# Substitutions in a minibinder against a DUF2591 domain-containing protein

Target, a DUF2591 domain-containing protein: MSMIESVEVRINDLSGRALDWAVAEADGLMPYPFKGEFLVLDGKTNAPLPKFSTDWAQGGPLRDNYDVGIEPGVPDGIPYAYVPGRDLDGSRGETALIALCRAIVSAKFGGFVKVPAVLVGGVV

Starting binder: MRRDYRRAVEEYLERVKRLLTPEEFERHKELMEVFVEILLENLDDEEFDRSLYGTMAKLEEQFARMAARRRQ

The two are predicted to dock like this:
Amino acid sequence: MSMIESVEVRINDLSGRALDWAVAEADGLMPYPFKGEFLVLDGKTNAPLPKFSTDWAQGGPLRDNYDVGIEPGVPDGIPYAYVPGRDLDGSRGETALIALCRAIVSAKFGGFVKVPAVLVGGVV
Amino acid sequence: MRRDYRRAVEEYLERVKRLLTPEEFERHKELMEVFVEILLENLDDEEFDRSLYGTMAKLEEQFARMAARRRQ
């Protein structure tokens, strides 16, 4: 499967680098595959695709940028996040950072997004 | 020279202009210009064609989905 082929994924099934890719798109960056790597273009700056969903230093600023509400797993013990002012049910994740990232992607694209197939689950 | 990518990019930008807000379009146009230069500097003709046209097709579909969601 080529690195430019995409598959449609439910937001609630996004994790890892596929989720990071979707966050980059939602944030207005231009993620792209390049010689076996995944990069983002922002204006004239080219850099590795950030680890938004697994590194608080890289993903944490998104909370303030999008004014995301985060609830730490009450009532079911699973973190939950939502973007105020959008008609969304919010998103859950194994970590607050995953929930945060999913909420941002969902606010932009709805319940589904296309991401490069090679980033999905590492099994393909 | 590779395929006539300049005309293809211009036509692509006209199509996506209809799908994006003016602010989103201007940001995207600037990104596309830089993206094409990166590909020109780093890829052979076959890789360039695959990357450019694949990326434009994927982005146009994504922007169309985003635009359709805004109307619902």

All structures and effects on binding described here are computed predictions, not measurements.

## Round 1: R27E

Is binding lost with R27E? Yes, predicted binding declines sharply, and the starting design remains the incumbent, the best design so far.

In the binder's second helix, R27 forms a salt bridge with target D42 and a hydrogen bond to the backbone of target G28. The variant has no reliable placement on the target. A plausible reason is that glutamate cannot donate that hydrogen bond and would repel D42.

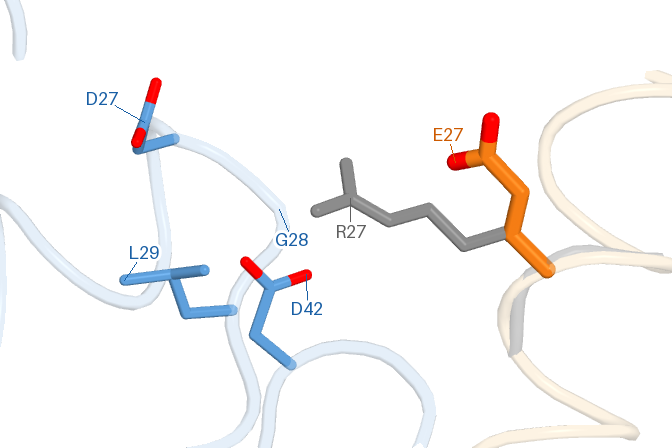
R27E laid onto the incumbent's pose, with the old side chain gray, the new one orange, and target D27, G28, L29 and D42 blue. Each close-up shows one of several predicted models, with close polar atoms joined by dashes; the description keeps to bonds found in a majority of the models.

## Round 2: M32Q and F35Y

If we introduce M32Q and F35Y, should we expect the binder to improve? No, expect a large decline, so neither is kept.

Both second-helix residues rest against target M30, and binder F35 also meets target Y32. The variant's position is uncertain. Polar groups may be costly to bury on this hydrophobic patch, though either substitution could be responsible.

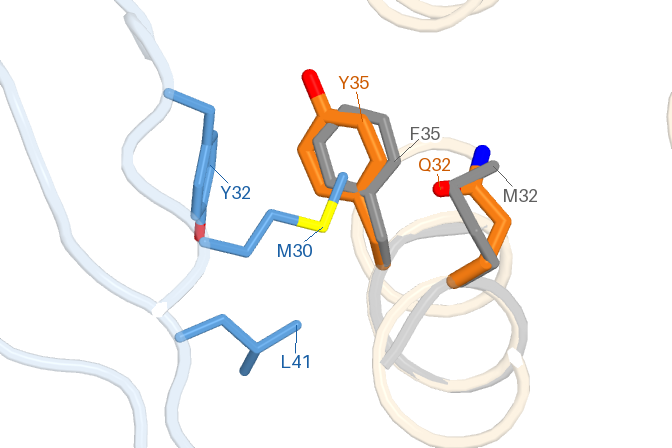
M32Q and F35Y laid onto the incumbent's pose, beside target M30, Y32 and L41.

## Round 3: Q62N

What's the likely effect of Q62N? A large gain in predicted binding, which makes this variant the incumbent.

Q62, in the binder's third helix, hydrogen-bonds to target E25. Asparagine keeps that bond, adds one to the backbone of target K114, and packs against target F109 and K114. Nearby, binder K58 gains contact with target S6 and W21, and binder R65 with F109. An amide shorter by one methylene may let the helix sit more snugly.

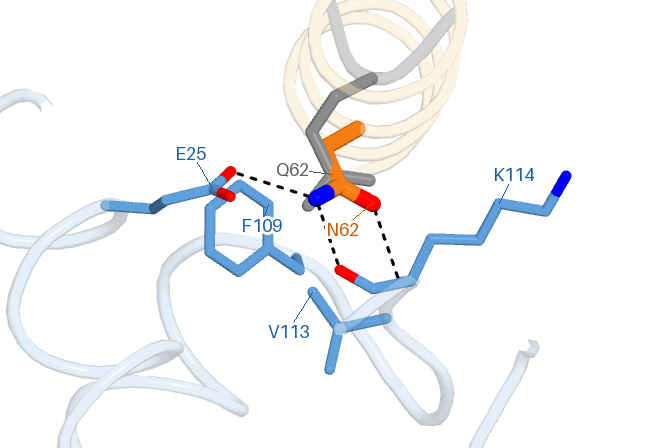
Q62N with target E25, F109, V113 and K114.

## Round 4: N62M

Is binding lost with N62M? Yes, modelled binding falls steeply, and N62 stays.

Methionine touches target E25 and F109, but the hydrogen bonds to E25 and the backbone of target K114 disappear. A longer, nonpolar side chain probably crowds these polar groups without offering them a partner.

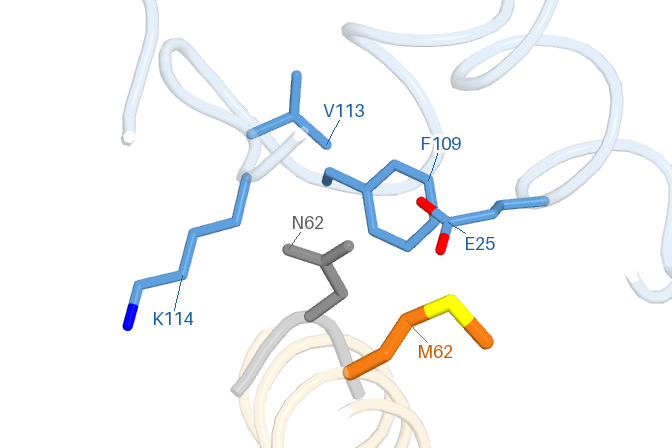
N62M with target E25, F109, V113 and K114.

## Round 5: K58I and R69V

Should we expect K58I and R69V to improve the binder? Yes, improvement is expected, and both join N62 in the new incumbent.

In the third helix, binder I58 gives up lysine's salt bridge with target E25, keeps its packing against target S6, W21 and K114, and reaches target V115 and P116. Binder V69 trades arginine's hydrogen bonds to the target backbone at R86, S106 and A107 for contact with target F109. Elsewhere, binder L43 meets target F34 and K35. Branched hydrophobic side chains seem to suit these surfaces, but the gain belongs to the pair.

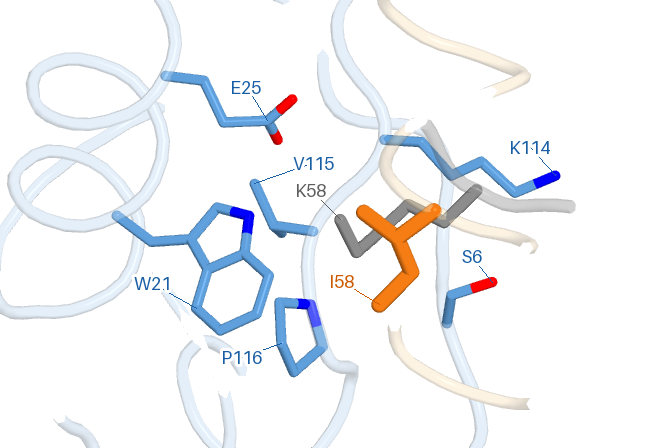
K58I with target S6, W21, E25, K114, V115 and P116.

## Round 6: I58Q

What's the likely effect of I58Q? A loss in predicted binding, so the incumbent keeps I58.

Glutamine hydrogen-bonds to target E25 and still touches target W21 and K114, but lets go of S6, V115 and P116. This single substitution suggests that nonpolar packing is worth more here than a polar link to E25.

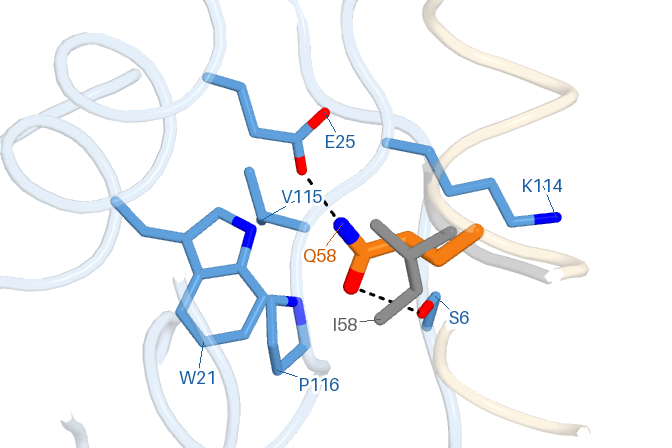
I58Q with target S6, W21, E25, K114, V115 and P116.

## Round 7: L39V and N42E

Is binding lost with L39V and N42E? No, it is predicted to be preserved, but without a gain the incumbent stands.

In the binder's second helix, L39 only grazes target F34, whereas V39 rests on target Y32. Binder E42 retains asparagine's packing against F34 but loses the backbone hydrogen bond with target K35. These changes may each be minor, or they may cancel.

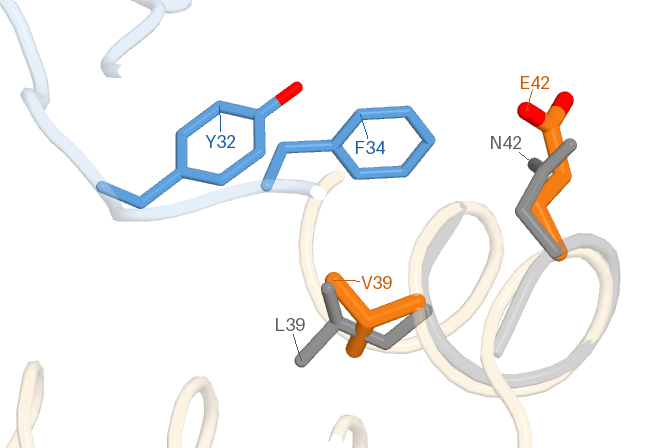
L39V and N42E with target Y32 and F34.

## Round 8: V34A and N62Q

If we introduce V34A and N62Q, should we expect an improvement? No, expect a steep decline, and both are dropped.

Binder V34, in the second helix, lies against target L41 and K44, while the smaller alanine only brushes target L41 and G43. Binder Q62 keeps asparagine's hydrogen bonds, but its neighbour I58 loses contact with target K114 and V115. Lost packing at either site could matter, and round 3 already ranks glutamine below asparagine.

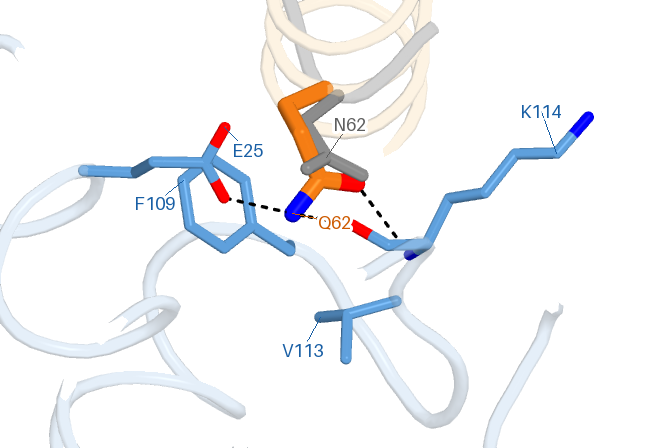
N62Q with target E25, F109, V113 and K114.

## Round 9: N62Y

What is N62Y likely to do? It weakens predicted binding and is not kept.

The ring extends to target W21 and A22, and the hydrogen bond to the backbone of target K114 survives. However, the hydrogen bond to target E25 goes, binder L59 loses contact with E25, and binder I58 parts from target K114 and V115. Tyrosine seems to gain its contacts at its neighbours' expense.

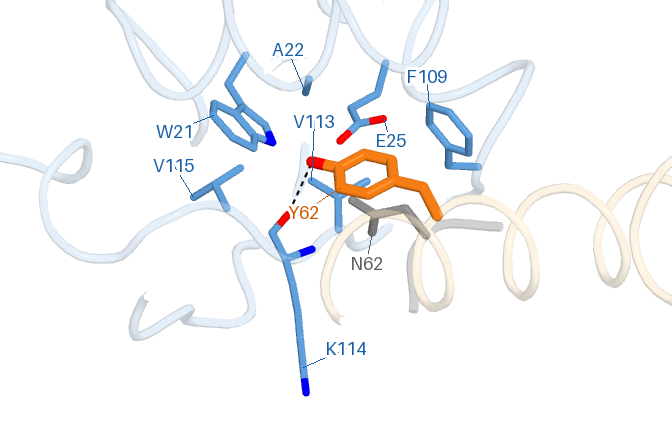
N62Y with target W21, A22, E25, F109, V113, K114 and V115.

## Round 10: R65Y

Is binding lost with R65Y? Yes, computed binding drops heavily, and R65 stays.

This third-helix arginine lies across target E8, F109 and V113 and forms a salt bridge with E8. With tyrosine, no dependable bound arrangement emerges. The rigid, neutral ring presumably cannot replace a flexible stalk with a charged tip.

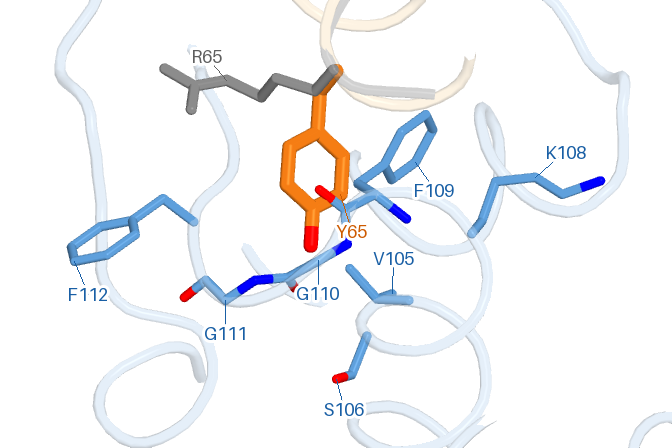
R65Y laid onto the incumbent's pose, near target K108, F109, G110 and F112.

## Round 11: L31K and I58F

Should we expect a better binder from L31K and I58F? No, expect a much poorer one, leaving the incumbent in place.

Binder L31, in the second helix, nestles among target M30, L41, D42 and G43. Lysine retains only M30 of these and hydrogen-bonds to the backbone of target G28. Binder F58 gains target I4 but loses target K114 and V115. A charge in a hydrophobic site and an oversized ring are both plausible causes.

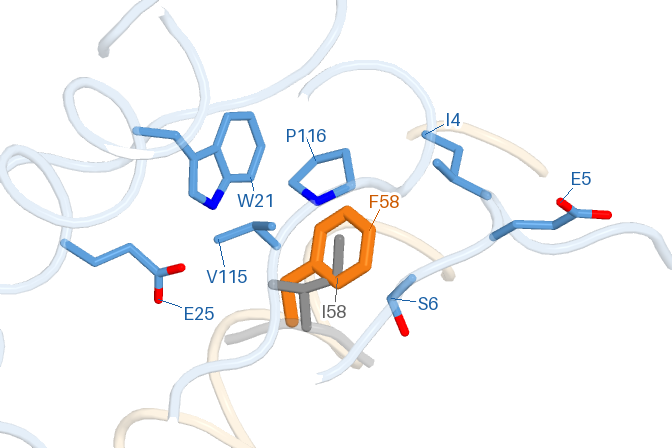
I58F with target I4, S6, W21, V115 and P116.

## Round 12: F35M

What's the likely effect of F35M? No real change in predicted binding, so the incumbent retains F35.

Methionine covers target M30 and Y32 as phenylalanine does, and also touches target L41. This second-helix position appears to accept hydrophobic bulk with or without an aromatic ring.

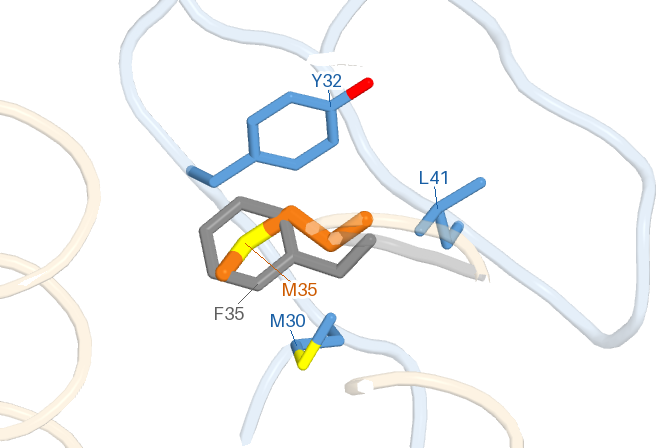
F35M with target M30, Y32 and L41.

## Round 13: Y53F

Is binding lost with Y53F? No, modelled binding is about the same, and the incumbent is unchanged.

Either ring at this third-helix position leans on target M3, which suggests that the tyrosine hydroxyl contributes little.

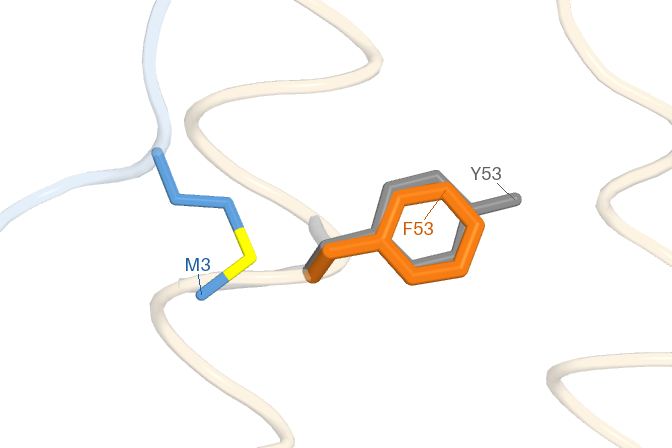
Y53F with target M3.

## Round 14: T55M and I58L

If we introduce T55M and I58L, should the binder improve? No, expect no meaningful change, and neither is carried forward.

Binder T55, in the third helix, hardly reaches the target, whereas methionine meets target I4, W21 and Y32. Binder L58 keeps isoleucine's partners except target K114. Losses elsewhere, including binder S51's hydrogen bond to the backbone of target P33, may offset the added packing.

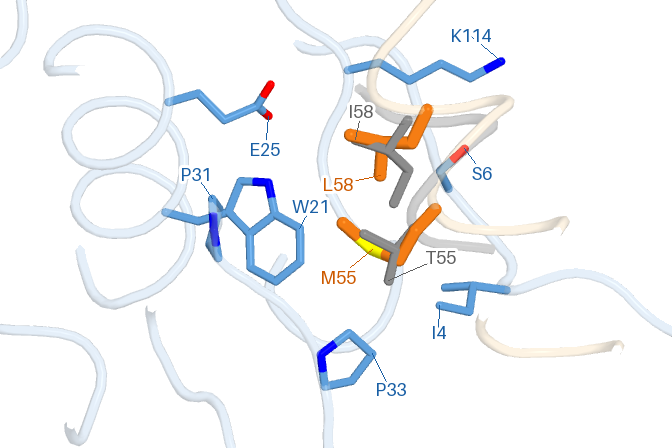
T55M and I58L with target I4, S6, W21, P31, P33 and K114.

## Round 15: R50E and I58Y

What's the likely effect of R50E with I58Y? A loss in computed binding, so the incumbent holds.

In the binder's third helix, R50 touches target S2, while glutamate only skims target I4. Binder Y58 keeps isoleucine's partners and adds hydrogen bonds to target W21, E25 and the K114 backbone. Yet binder L43 loses target F34 and K35, and binder N42 loses its backbone hydrogen bond with K35. Local gains may come at a cost farther away, though neither substitution is tested alone.

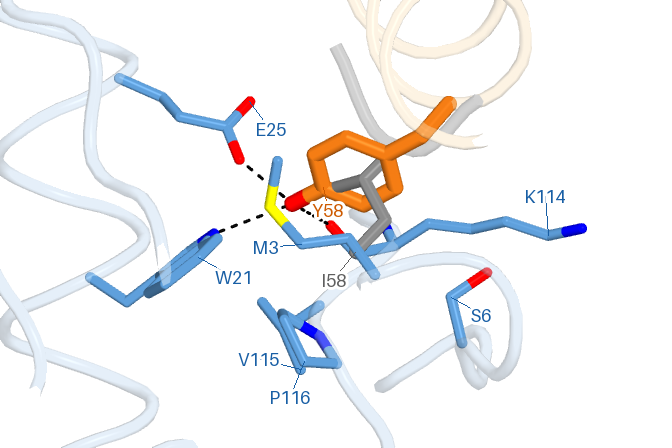
I58Y with target S6, W21, E25, K114, V115 and P116.

## Round 16: R50E and N62Q

Is binding lost with R50E and N62Q? Yes, predicted binding declines greatly, and the pair is set aside.

Binder E50 makes only glancing contact with the target's N-terminal residues. Binder Q62 retains the hydrogen bonds but no longer packs against target K114, and binder Y53 loses target M3. These modest changes do not explain so large a drop, although the result agrees with the earlier preference for asparagine.

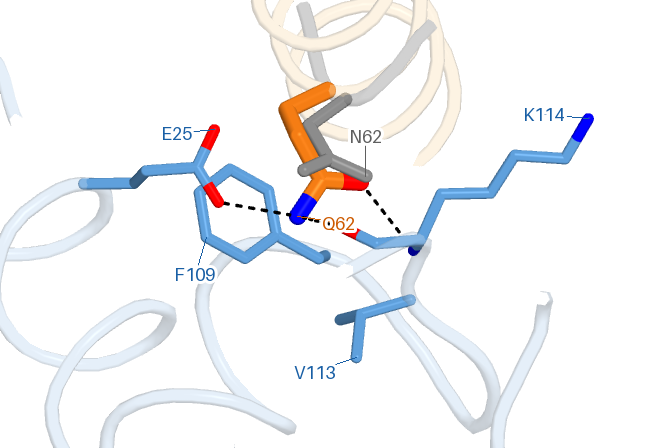
N62Q with target E25, F109, V113 and K114.

## Round 17: L43M and D49I

Should we expect L43M and D49I to improve the binder? No, expect a severe decline, so neither is adopted.

L43, in the loop before the binder's third helix, sits against target F34 and K35, and binder D49, within that helix, touches target M1. The variant cannot be placed with confidence, so its contacts offer no explanation. The pair might disturb the turn between the helices.

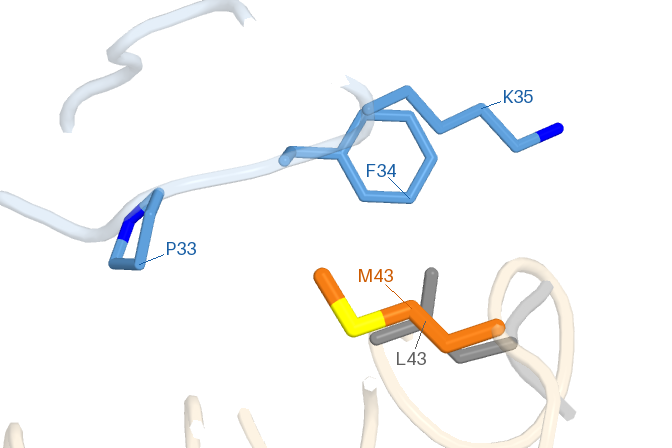
L43M with target P33, F34 and K35.

## Round 18: D49E

What's the likely effect of D49E? No real change is predicted, and D49 stays.

Glutamate keeps the negative charge but has no persistent contact with the target. Aspartate's contact with target M1 therefore looks dispensable.

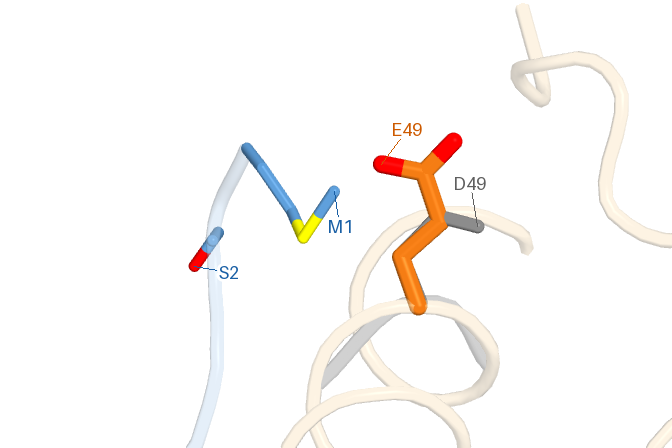
D49E with target M1 and S2.

## The design with K58I, N62 and V69

The best design overall is the incumbent from round 5. It carries K58I, Q62N and R69V, ranks far above the start in predicted binding, and has a confidently modelled interface.

Its sequence: MRRDYRRAVEEYLERVKRLLTPEEFERHKELMEVFVEILLENLDDEEFDRSLYGTMAILEENFARMAAVRRQ

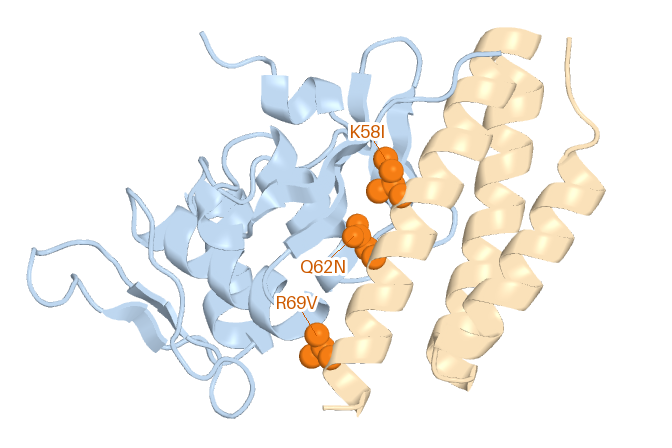
The whole final complex, with the target pale blue, the binder pale orange, and side chains that differ from the start as orange spheres.

## What this target wants from a binder

On the binder's third helix, the predictions favor a short amide at position 62, linking target E25 to the backbone of target K114. Methionine, tyrosine and even glutamine fare worse than asparagine. At binder position 58 they favor a branched hydrophobic side chain against target W21, V115 and P116: isoleucine outranks glutamine, and leucine is tolerated alongside T55M. Variants with aromatic rings there rank lower, though each carries another substitution. Arginine is favored at binder position 65, pairing with target E8 and lying on target F109. Binder V69 also meets F109, but its benefit is not separated from that of K58I.

On the second helix, the predictions favor arginine at position 27 opposite target D42. They are also consistent with a hydrophobic face at binder positions 31, 32, 34 and 35 covering target M30, Y32 and L41, although that evidence comes mostly from paired substitutions. Conservative changes at binder positions 35, 49 and 53 are tolerated, as is L39V with N42E.

The predictions argue against an acid at binder position 27, longer side chains at 62 and tyrosine at 65. More tentatively, they disfavor making the hydrophobic face smaller or more polar, and combining L43M with D49I. Extra contacts at one residue do not ensure better predicted binding, so each substitution is best judged together with what happens across the rest of the interface.